# Side-chain preferences of a minibinder against a Halobacteriales molecular chaperone

An exposed β-strand poses a mixed chemical problem: its backbone needs precisely aligned hydrogen-bond partners, while the side chains around it need partners of matching shape and charge. At this site on a molecular chaperone from Halobacteriales, those side chains include aliphatic groups, a cluster of aspartates and nearby arginines. A binder has to cover the nonpolar surface without burying the charges unpaired.

Target sequence: MRREIEAFGDALVGRAGRLAGRAQERHPLPNDLLESDDAYLVVFDAPDVDIDDVQVRFAEGTVHVRIDRTREHREGFEMRFPGRGMTLDGHVDLPTGVTVDPAGASAKLTDTGVLRIEIPKVDDPDDGPVRIPTDEPVDEPDPIDPDEGTDDPDAYDPDGN

Starting minibinder, 91 residues: SLKKKFFIFRKQFVKDNSKVLSKELKEILLDPETDNDTLYNVLWYILKFFKKSGKYSLKKIEQAEKGMDYADKVLKKEFNAENFVIIKVKN

All structures and outcomes here are computed predictions, untested by experiment.

In the starting model, the binder's strand pairs with the target's, with backbone hydrogen bonds from binder V85 and I87 to target F58 and V56. The binder's third helix lies alongside, placing W44 over target D53, V54, Q55, R66 and D68, while binder K48 and K52 form salt bridges with target aspartates. Each mutant is made from the incumbent, the best design at that point, and compared with it.

## 1. N91F

Replacing the binder's C-terminal asparagine with phenylalanine gives a mutant that underperforms in silico. N91, a loop residue, only grazes target I51, K108 and L109. An aromatic ring could in principle cover these side chains, but the mutant cannot be placed reliably on the target, so its contacts offer no explanation. The starting design remains the incumbent.

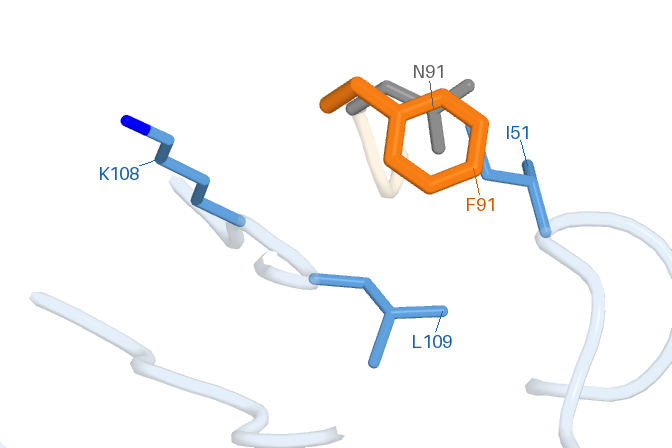
N91F beside target I51, K108 and L109, with the old side chain in gray, the new one in orange and target residues in blue. Each close-up shows one of several predicted models, with close polar atoms joined by dashes; only those that persist from model to model count as bonds in the text.

## 2. I86W

With I86W in the binder's strand, the modelled interface is about as good as before. I86 rests against target R57, and the larger indole reaches target Q55 as well. The binder shifts, its N41 losing a hydrogen bond to target Q55 but gaining packing on R66, while its V89 meets target A107. These gains and losses may cancel, and I86 is kept.

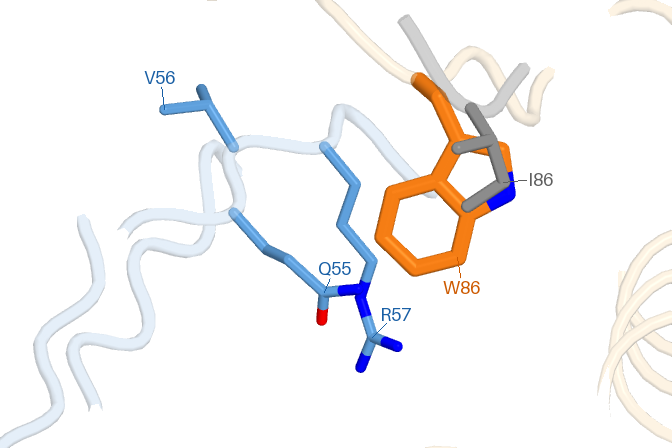
I86W near target Q55, V56 and R57, with the old binder superposed on the new pose.

## 3. V85A

The modelled interface improves greatly when V85A shortens a side chain in the binder's strand. Alanine keeps the backbone hydrogen bond to target F58 and the packing against P102, but gives up valine's contact with A103. The pose changes, and binder F84 leaves target R57.

The lost contacts do not themselves explain the gain. One possibility is that branched valine is too bulky beside target P102 and A103, whereas a methyl group lets the strands settle together. V85A is carried forward.

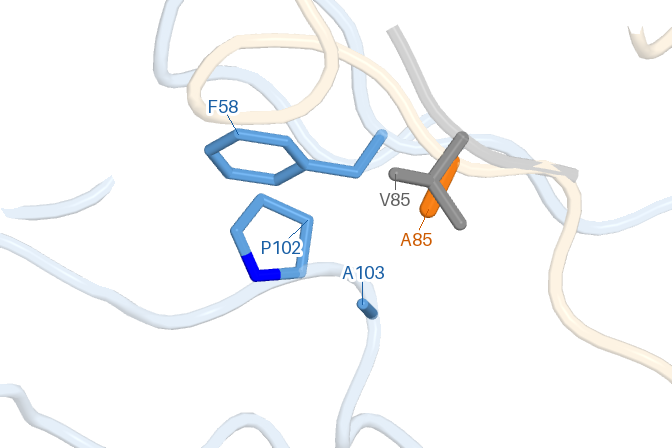
V85A with target F58, P102 and A103.

## 4. F84V

The F84V mutant, altered at the start of the binder's strand, underperforms by a wide margin in silico. In the incumbent, F84 lies against target A59; with valine, no dependable binding mode emerges. Valine is hydrophobic and suits strands, so the missing property may be the reach or flat face of the ring. F84 stays.

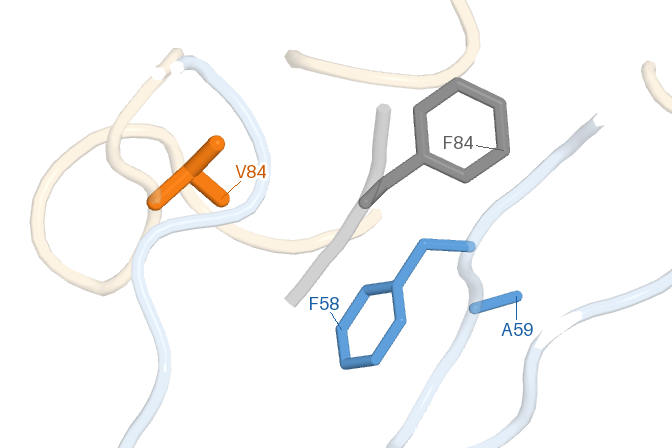
F84V near target F58 and A59, with the mutant overlaid on the earlier design's pose.

## 5. W44R

W44R, in the binder's third helix, makes the modelled interface deteriorate sharply. The indole spans target D53, V54, Q55, R66 and D68, whereas the arginine mutant's position is uncertain. Arginine could pair with the aspartates, but it would also bring positive charge near target R66, and its flexible chain probably cannot replace a broad, rigid surface. The incumbent keeps W44.

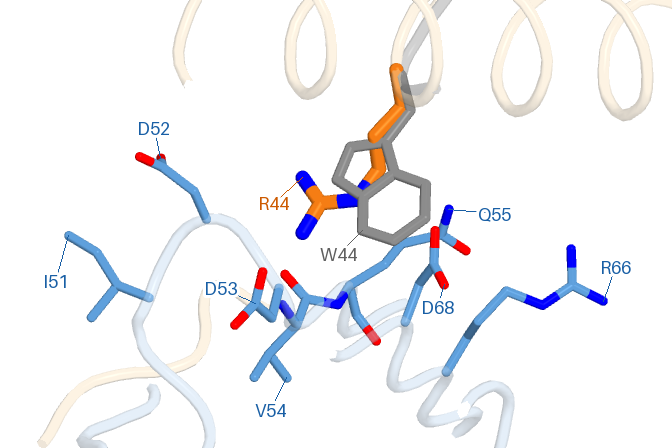
W44R laid onto the earlier pose, among target residues including D53, V54, Q55, R66 and D68.

## 6. I87D

Placing aspartate in the middle of the binder's strand, I87D, yields a mutant that heavily underperforms in silico. I87 forms a backbone hydrogen bond with target V56 and nestles against V56, A105, S106 and A107. The mutant has no trustworthy pose, plausibly because a carboxylate would shed water on this largely nonpolar patch without finding a countercharge. The mutation is dropped.

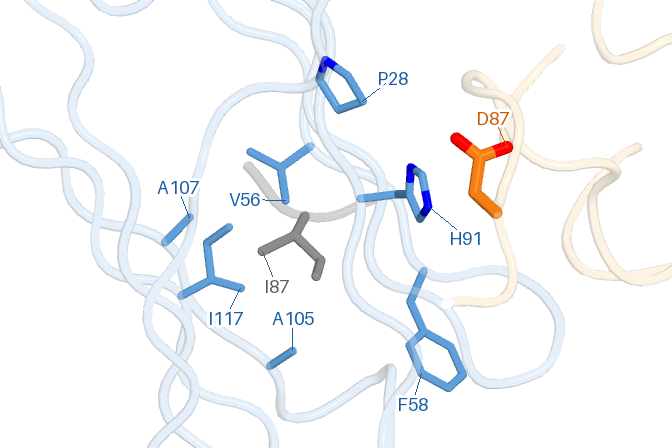
I87D superposed on the earlier pose, with target residues including V56, F58, A105, A107 and I117.

## 7. K48Y

The modelled interface deteriorates severely with K48Y in the binder's third helix. K48 packs along target D52, D53 and D68, forms salt bridges with D53 and D68, and donates a hydrogen bond to the D68 backbone. Neutral tyrosine cannot form those salt bridges, which may be why the mutant finds no well-defined placement. K48 is retained.

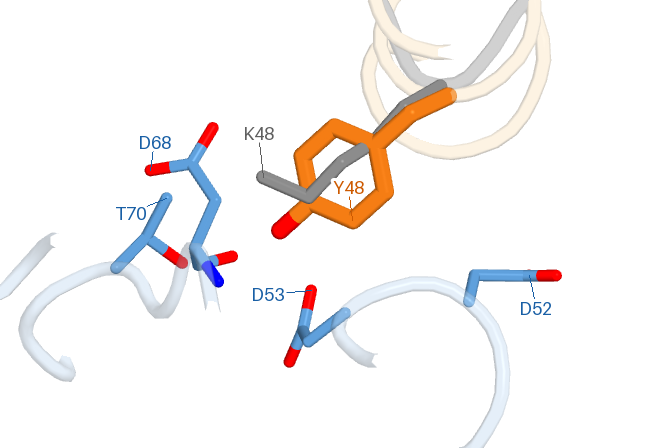
K48Y overlaid on the earlier pose beside target D52, D53, D68 and T70.

## 8. I87R

I87R puts a positive charge in the binder's strand, and the mutant strongly underperforms in silico. Isoleucine's fit against target V56, A105, S106 and A107 gives way to a complex too uncertain to interpret. Taken with I87D, this suggests that the position needs a compact nonpolar group and accepts neither sign of charge. The incumbent is unchanged.

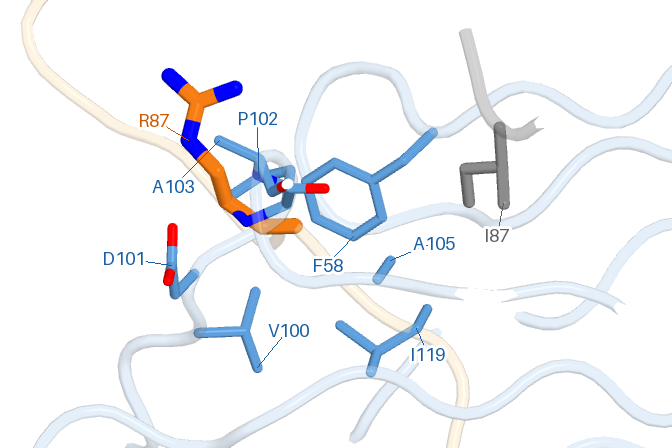
I87R laid onto the earlier pose, with target residues including F58, V100, P102, A105 and I119.

## 9. A85D

When A85D introduces a carboxylate into the binder's strand, the modelled interface deteriorates. Aspartate preserves both the backbone hydrogen bond to target F58 and the contact with P102, but the binder moves and its N91 loses touch with target I51. Since both valine and aspartate rank below alanine, limited room is a reasonable inference, perhaps with an added cost for desolvating the charge. A85 stays.

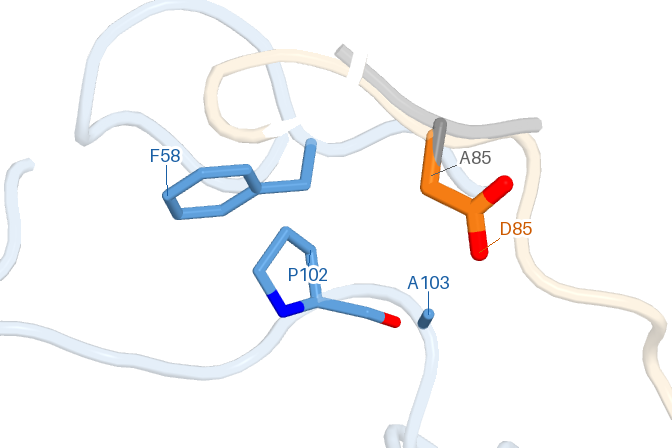
A85D near target F58, P102 and A103, with the old binder aligned to the new pose.

## 10. F84M

Methionine at the start of the binder's strand, F84M, causes the modelled interface to deteriorate greatly. The phenyl ring that covers target A59 is gone, and the mutant cannot be positioned with confidence. Methionine is nonpolar and longer than valine, so hydrophobic reach alone seems insufficient, and ring shape or rigidity may matter. F84 is kept.

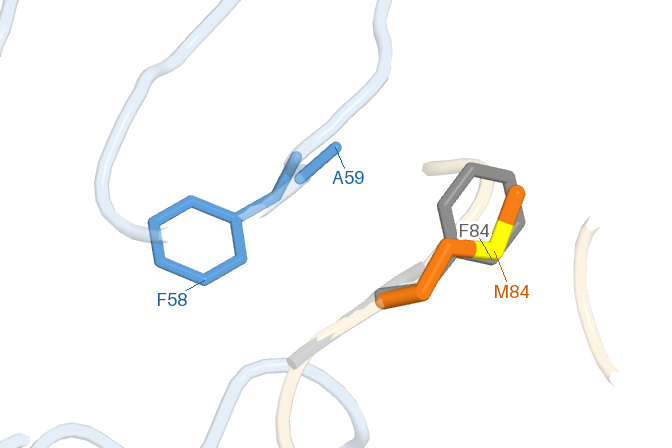
F84M beside target F58 and A59.

## 11. F84D

F84D makes the same binder position acidic, and the mutant underperforms severely in silico. No reliable arrangement replaces the one in which F84 meets target A59. Branched, flexible and charged replacements all fare poorly, pointing to a need for the aromatic ring. Its modest target contact hardly explains such sensitivity, so F84, which is retained, may also support the binder's own fold.

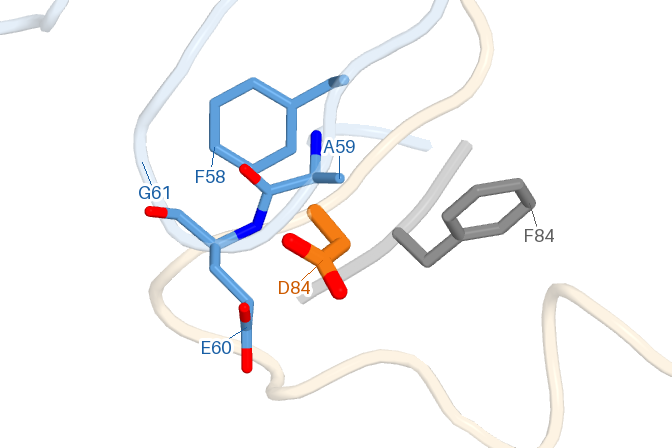
F84D superposed on the earlier pose near target F58, A59, E60 and G61.

## 12. Y45D

The Y45D mutant, changed in the binder's third helix, is roughly level with the incumbent in silico. Y45 makes only glancing contact with target D68. Aspartate gains a salt bridge to target R66 but also sits near the negative charge of D68, so attraction and repulsion plausibly offset each other. The mutation is not adopted.

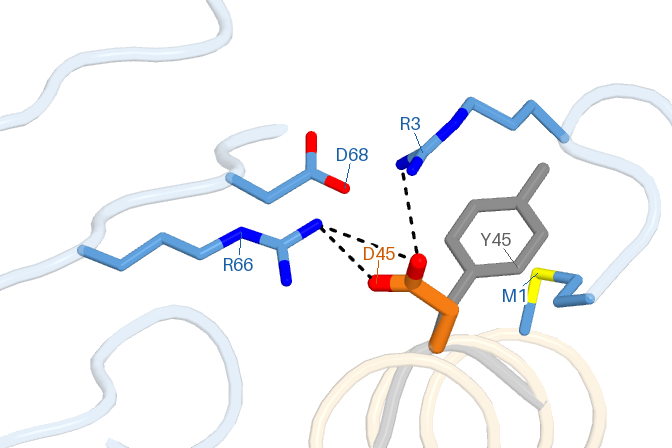
Y45D with target M1, R3, R66 and D68, the old binder overlaid on the new pose.

## 13. W44K

With W44K in the binder's third helix, the modelled interface deteriorates steeply. Tryptophan's packing across target D53 to Q55, R66 and D68 has no interpretable counterpart, because the mutant's pose is unresolved. As with arginine, a flexible cation appears to be a poor substitute for an aromatic surface, even with aspartates nearby. W44 remains.

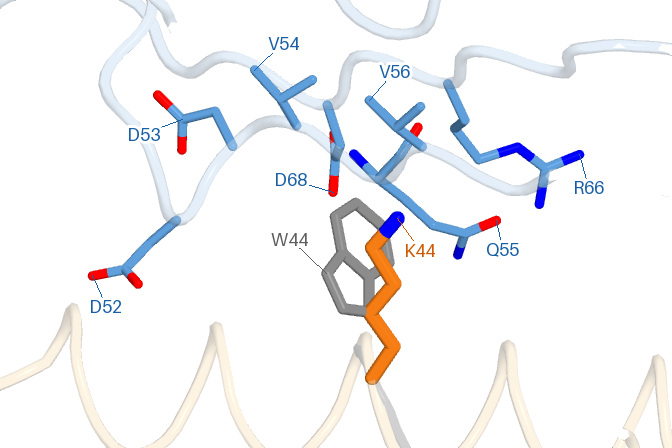
W44K laid onto the earlier pose, with target residues including D53, V54, Q55, R66 and D68.

## 14. K48H

Exchanging lysine for histidine in the binder's third helix, K48H, gives a mutant that greatly underperforms in silico. Histidine still touches target D68 and forms a hydrogen bond to the D52 backbone, but lysine's salt bridges to D53 and D68 and its bond to the D68 backbone disappear. Binder K51 also loses its salt bridge to target D52.

Histidine is shorter and mostly neutral near physiological pH. Together with K48Y, the result suggests that this acidic cluster calls for a long, positively charged side chain, and K48 stays.

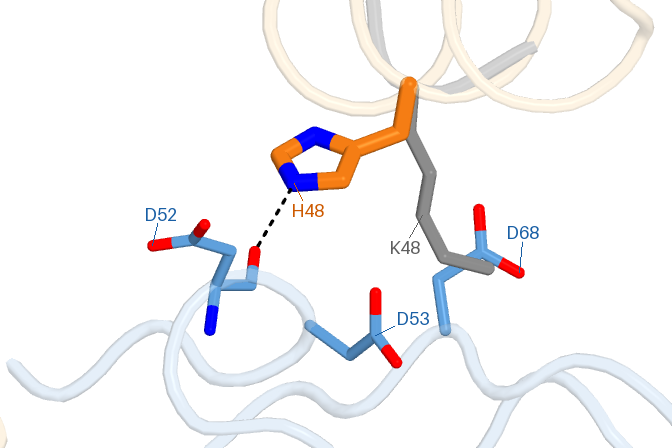
K48H near target D52, D53 and D68, with the old binder superposed on the new pose.

## 15. V89M

The modelled interface deteriorates when V89M lengthens a side chain near the end of the binder's strand. Valine sits against target I51, V54 and V56; methionine keeps I51 and V54, leaves V56, and reaches A107, K108 and L115.

The binder shifts. Its I87 trades target A107 for I117, its K88 gains a backbone hydrogen bond to target A107, and its K90 meets target S106 but loses the backbone bond to L109. Binder N91 also leaves target I51. The longer side chain seems to win its new contacts by displacing the end of the strand, and V89 is kept.

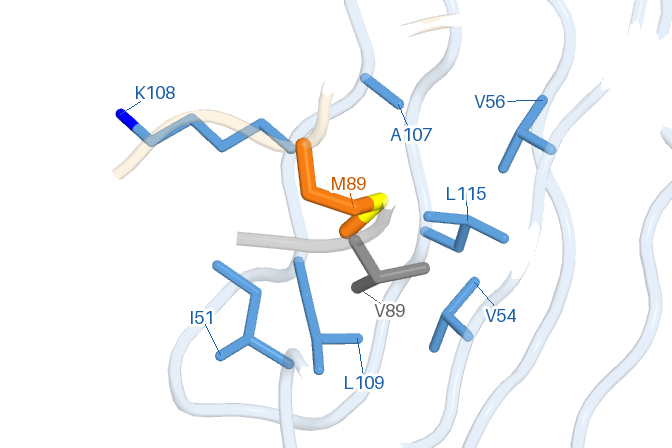
V89M among target I51, V54, V56, A107, K108, L109 and L115.

## 16. L47W

The L47W mutant, altered in the binder's third helix, outperforms the incumbent in silico. Leucine has no consistent contact with the target, whereas tryptophan extends to target D52. Binder K48 stops packing against target D53, and binder N91 against target I51. Added coverage at the rim of the acidic cluster probably outweighs these losses. L47W joins V85A in the incumbent.

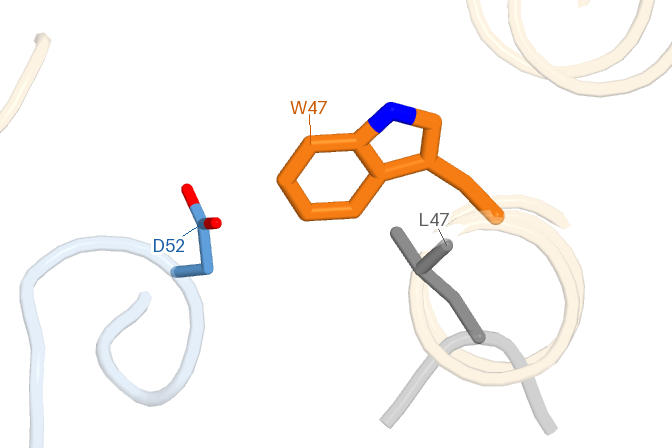
L47W beside target D52.

## 17. W44Y

W44Y places a smaller aromatic ring in the binder's third helix, and the modelled interface deteriorates. Tyrosine keeps the packing on target Q55 and adds a hydrogen bond to the D52 backbone, but no longer covers D53, V54, R66 or D68. Nearby, binder Y40 and N41 lose their contacts with target Q55, and binder Y45 leaves target D68. Across arginine, lysine and tyrosine, the simplest reading is that this surface favors the full breadth of an indole. W44 is retained.

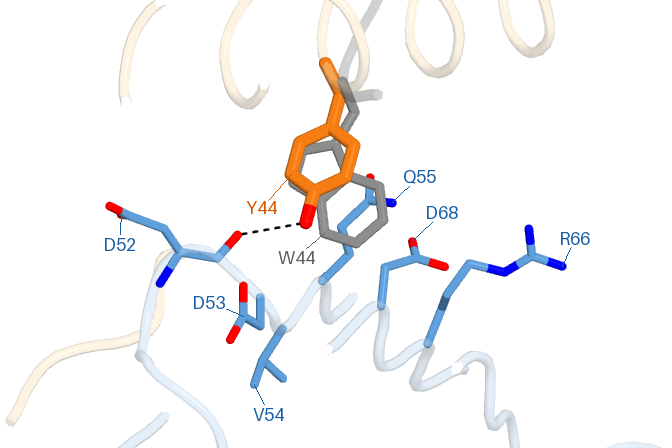
W44Y with target D52, D53, V54, Q55, R66 and D68.

## 18. N80G

With N80G in the loop between the binder's fourth helix and its strand, the modelled interface improves. Neither asparagine nor glycine engages the target persistently, so direct contacts do not account for the result. The pose does shift, and glycine's wider range of backbone angles may let the loop present the strand with less strain. N80G is carried forward.

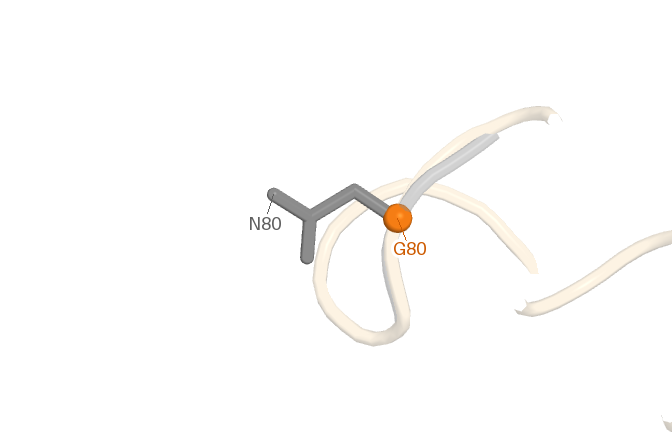
N80G with the old binder laid onto the new pose and no target residue close enough to be drawn.

## The best design

The best design combines L47W, N80G and V85A, and it far outperforms the starting design in silico.

Final sequence: SLKKKFFIFRKQFVKDNSKVLSKELKEILLDPETDNDTLYNVLWYIWKFFKKSGKYSLKKIEQAEKGMDYADKVLKKEFGAENFAIIKVKN

Its interface is predicted with confidence. Binder N83, A85, I87 and K90 make backbone hydrogen bonds to the target, while the third helix supplies aromatic packing and salt bridges. At the periphery, binder F79 rests on target E60, and binder I8 makes a backbone hydrogen bond to target Y156.

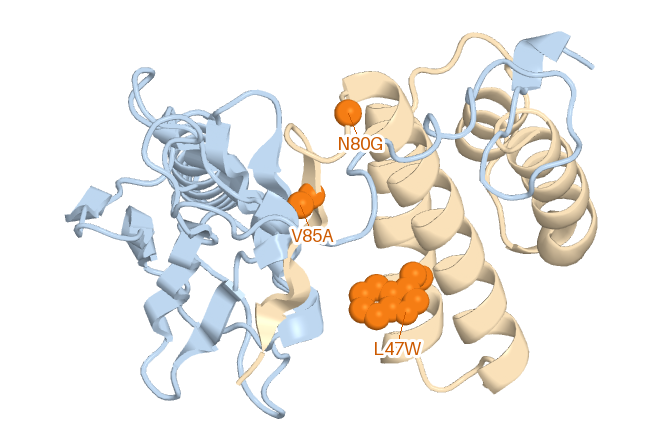
The whole final complex, with the target in pale blue, the binder in pale orange and side chains that differ from the start as orange spheres.

## What this target wants from a binder

The predictions favor a strand whose backbone pairs with target V56, F58, A107 and L109, carrying side chains closely matched to the available space. On the binder, that means phenylalanine at 84 over target A59, alanine at 85 beside target P102, isoleucine at 87 against target V56 and A105 to A107, and valine at 89 against target I51, V54 and V56. Glycine is preferred to asparagine at position 80 in the preceding loop.

On the binder's helix, they favor a broad tryptophan at 44 across target D53 to Q55, R66 and D68, another at 47 against target D52, and lysine at 48 bridging target D53 and D68. Binder K51, K52 and D37 add modelled salt bridges, although no mutant tests them directly. Binder positions 45 and 86 tolerate the single substitution tried at each, without benefit.

The predictions disfavor charge at binder position 87, loss of the ring at 84, cations or a smaller ring at 44, and neutral aromatics in place of lysine at 48. They also argue against added bulk at 85, 89 and 91, even where a larger side chain reaches more of the target.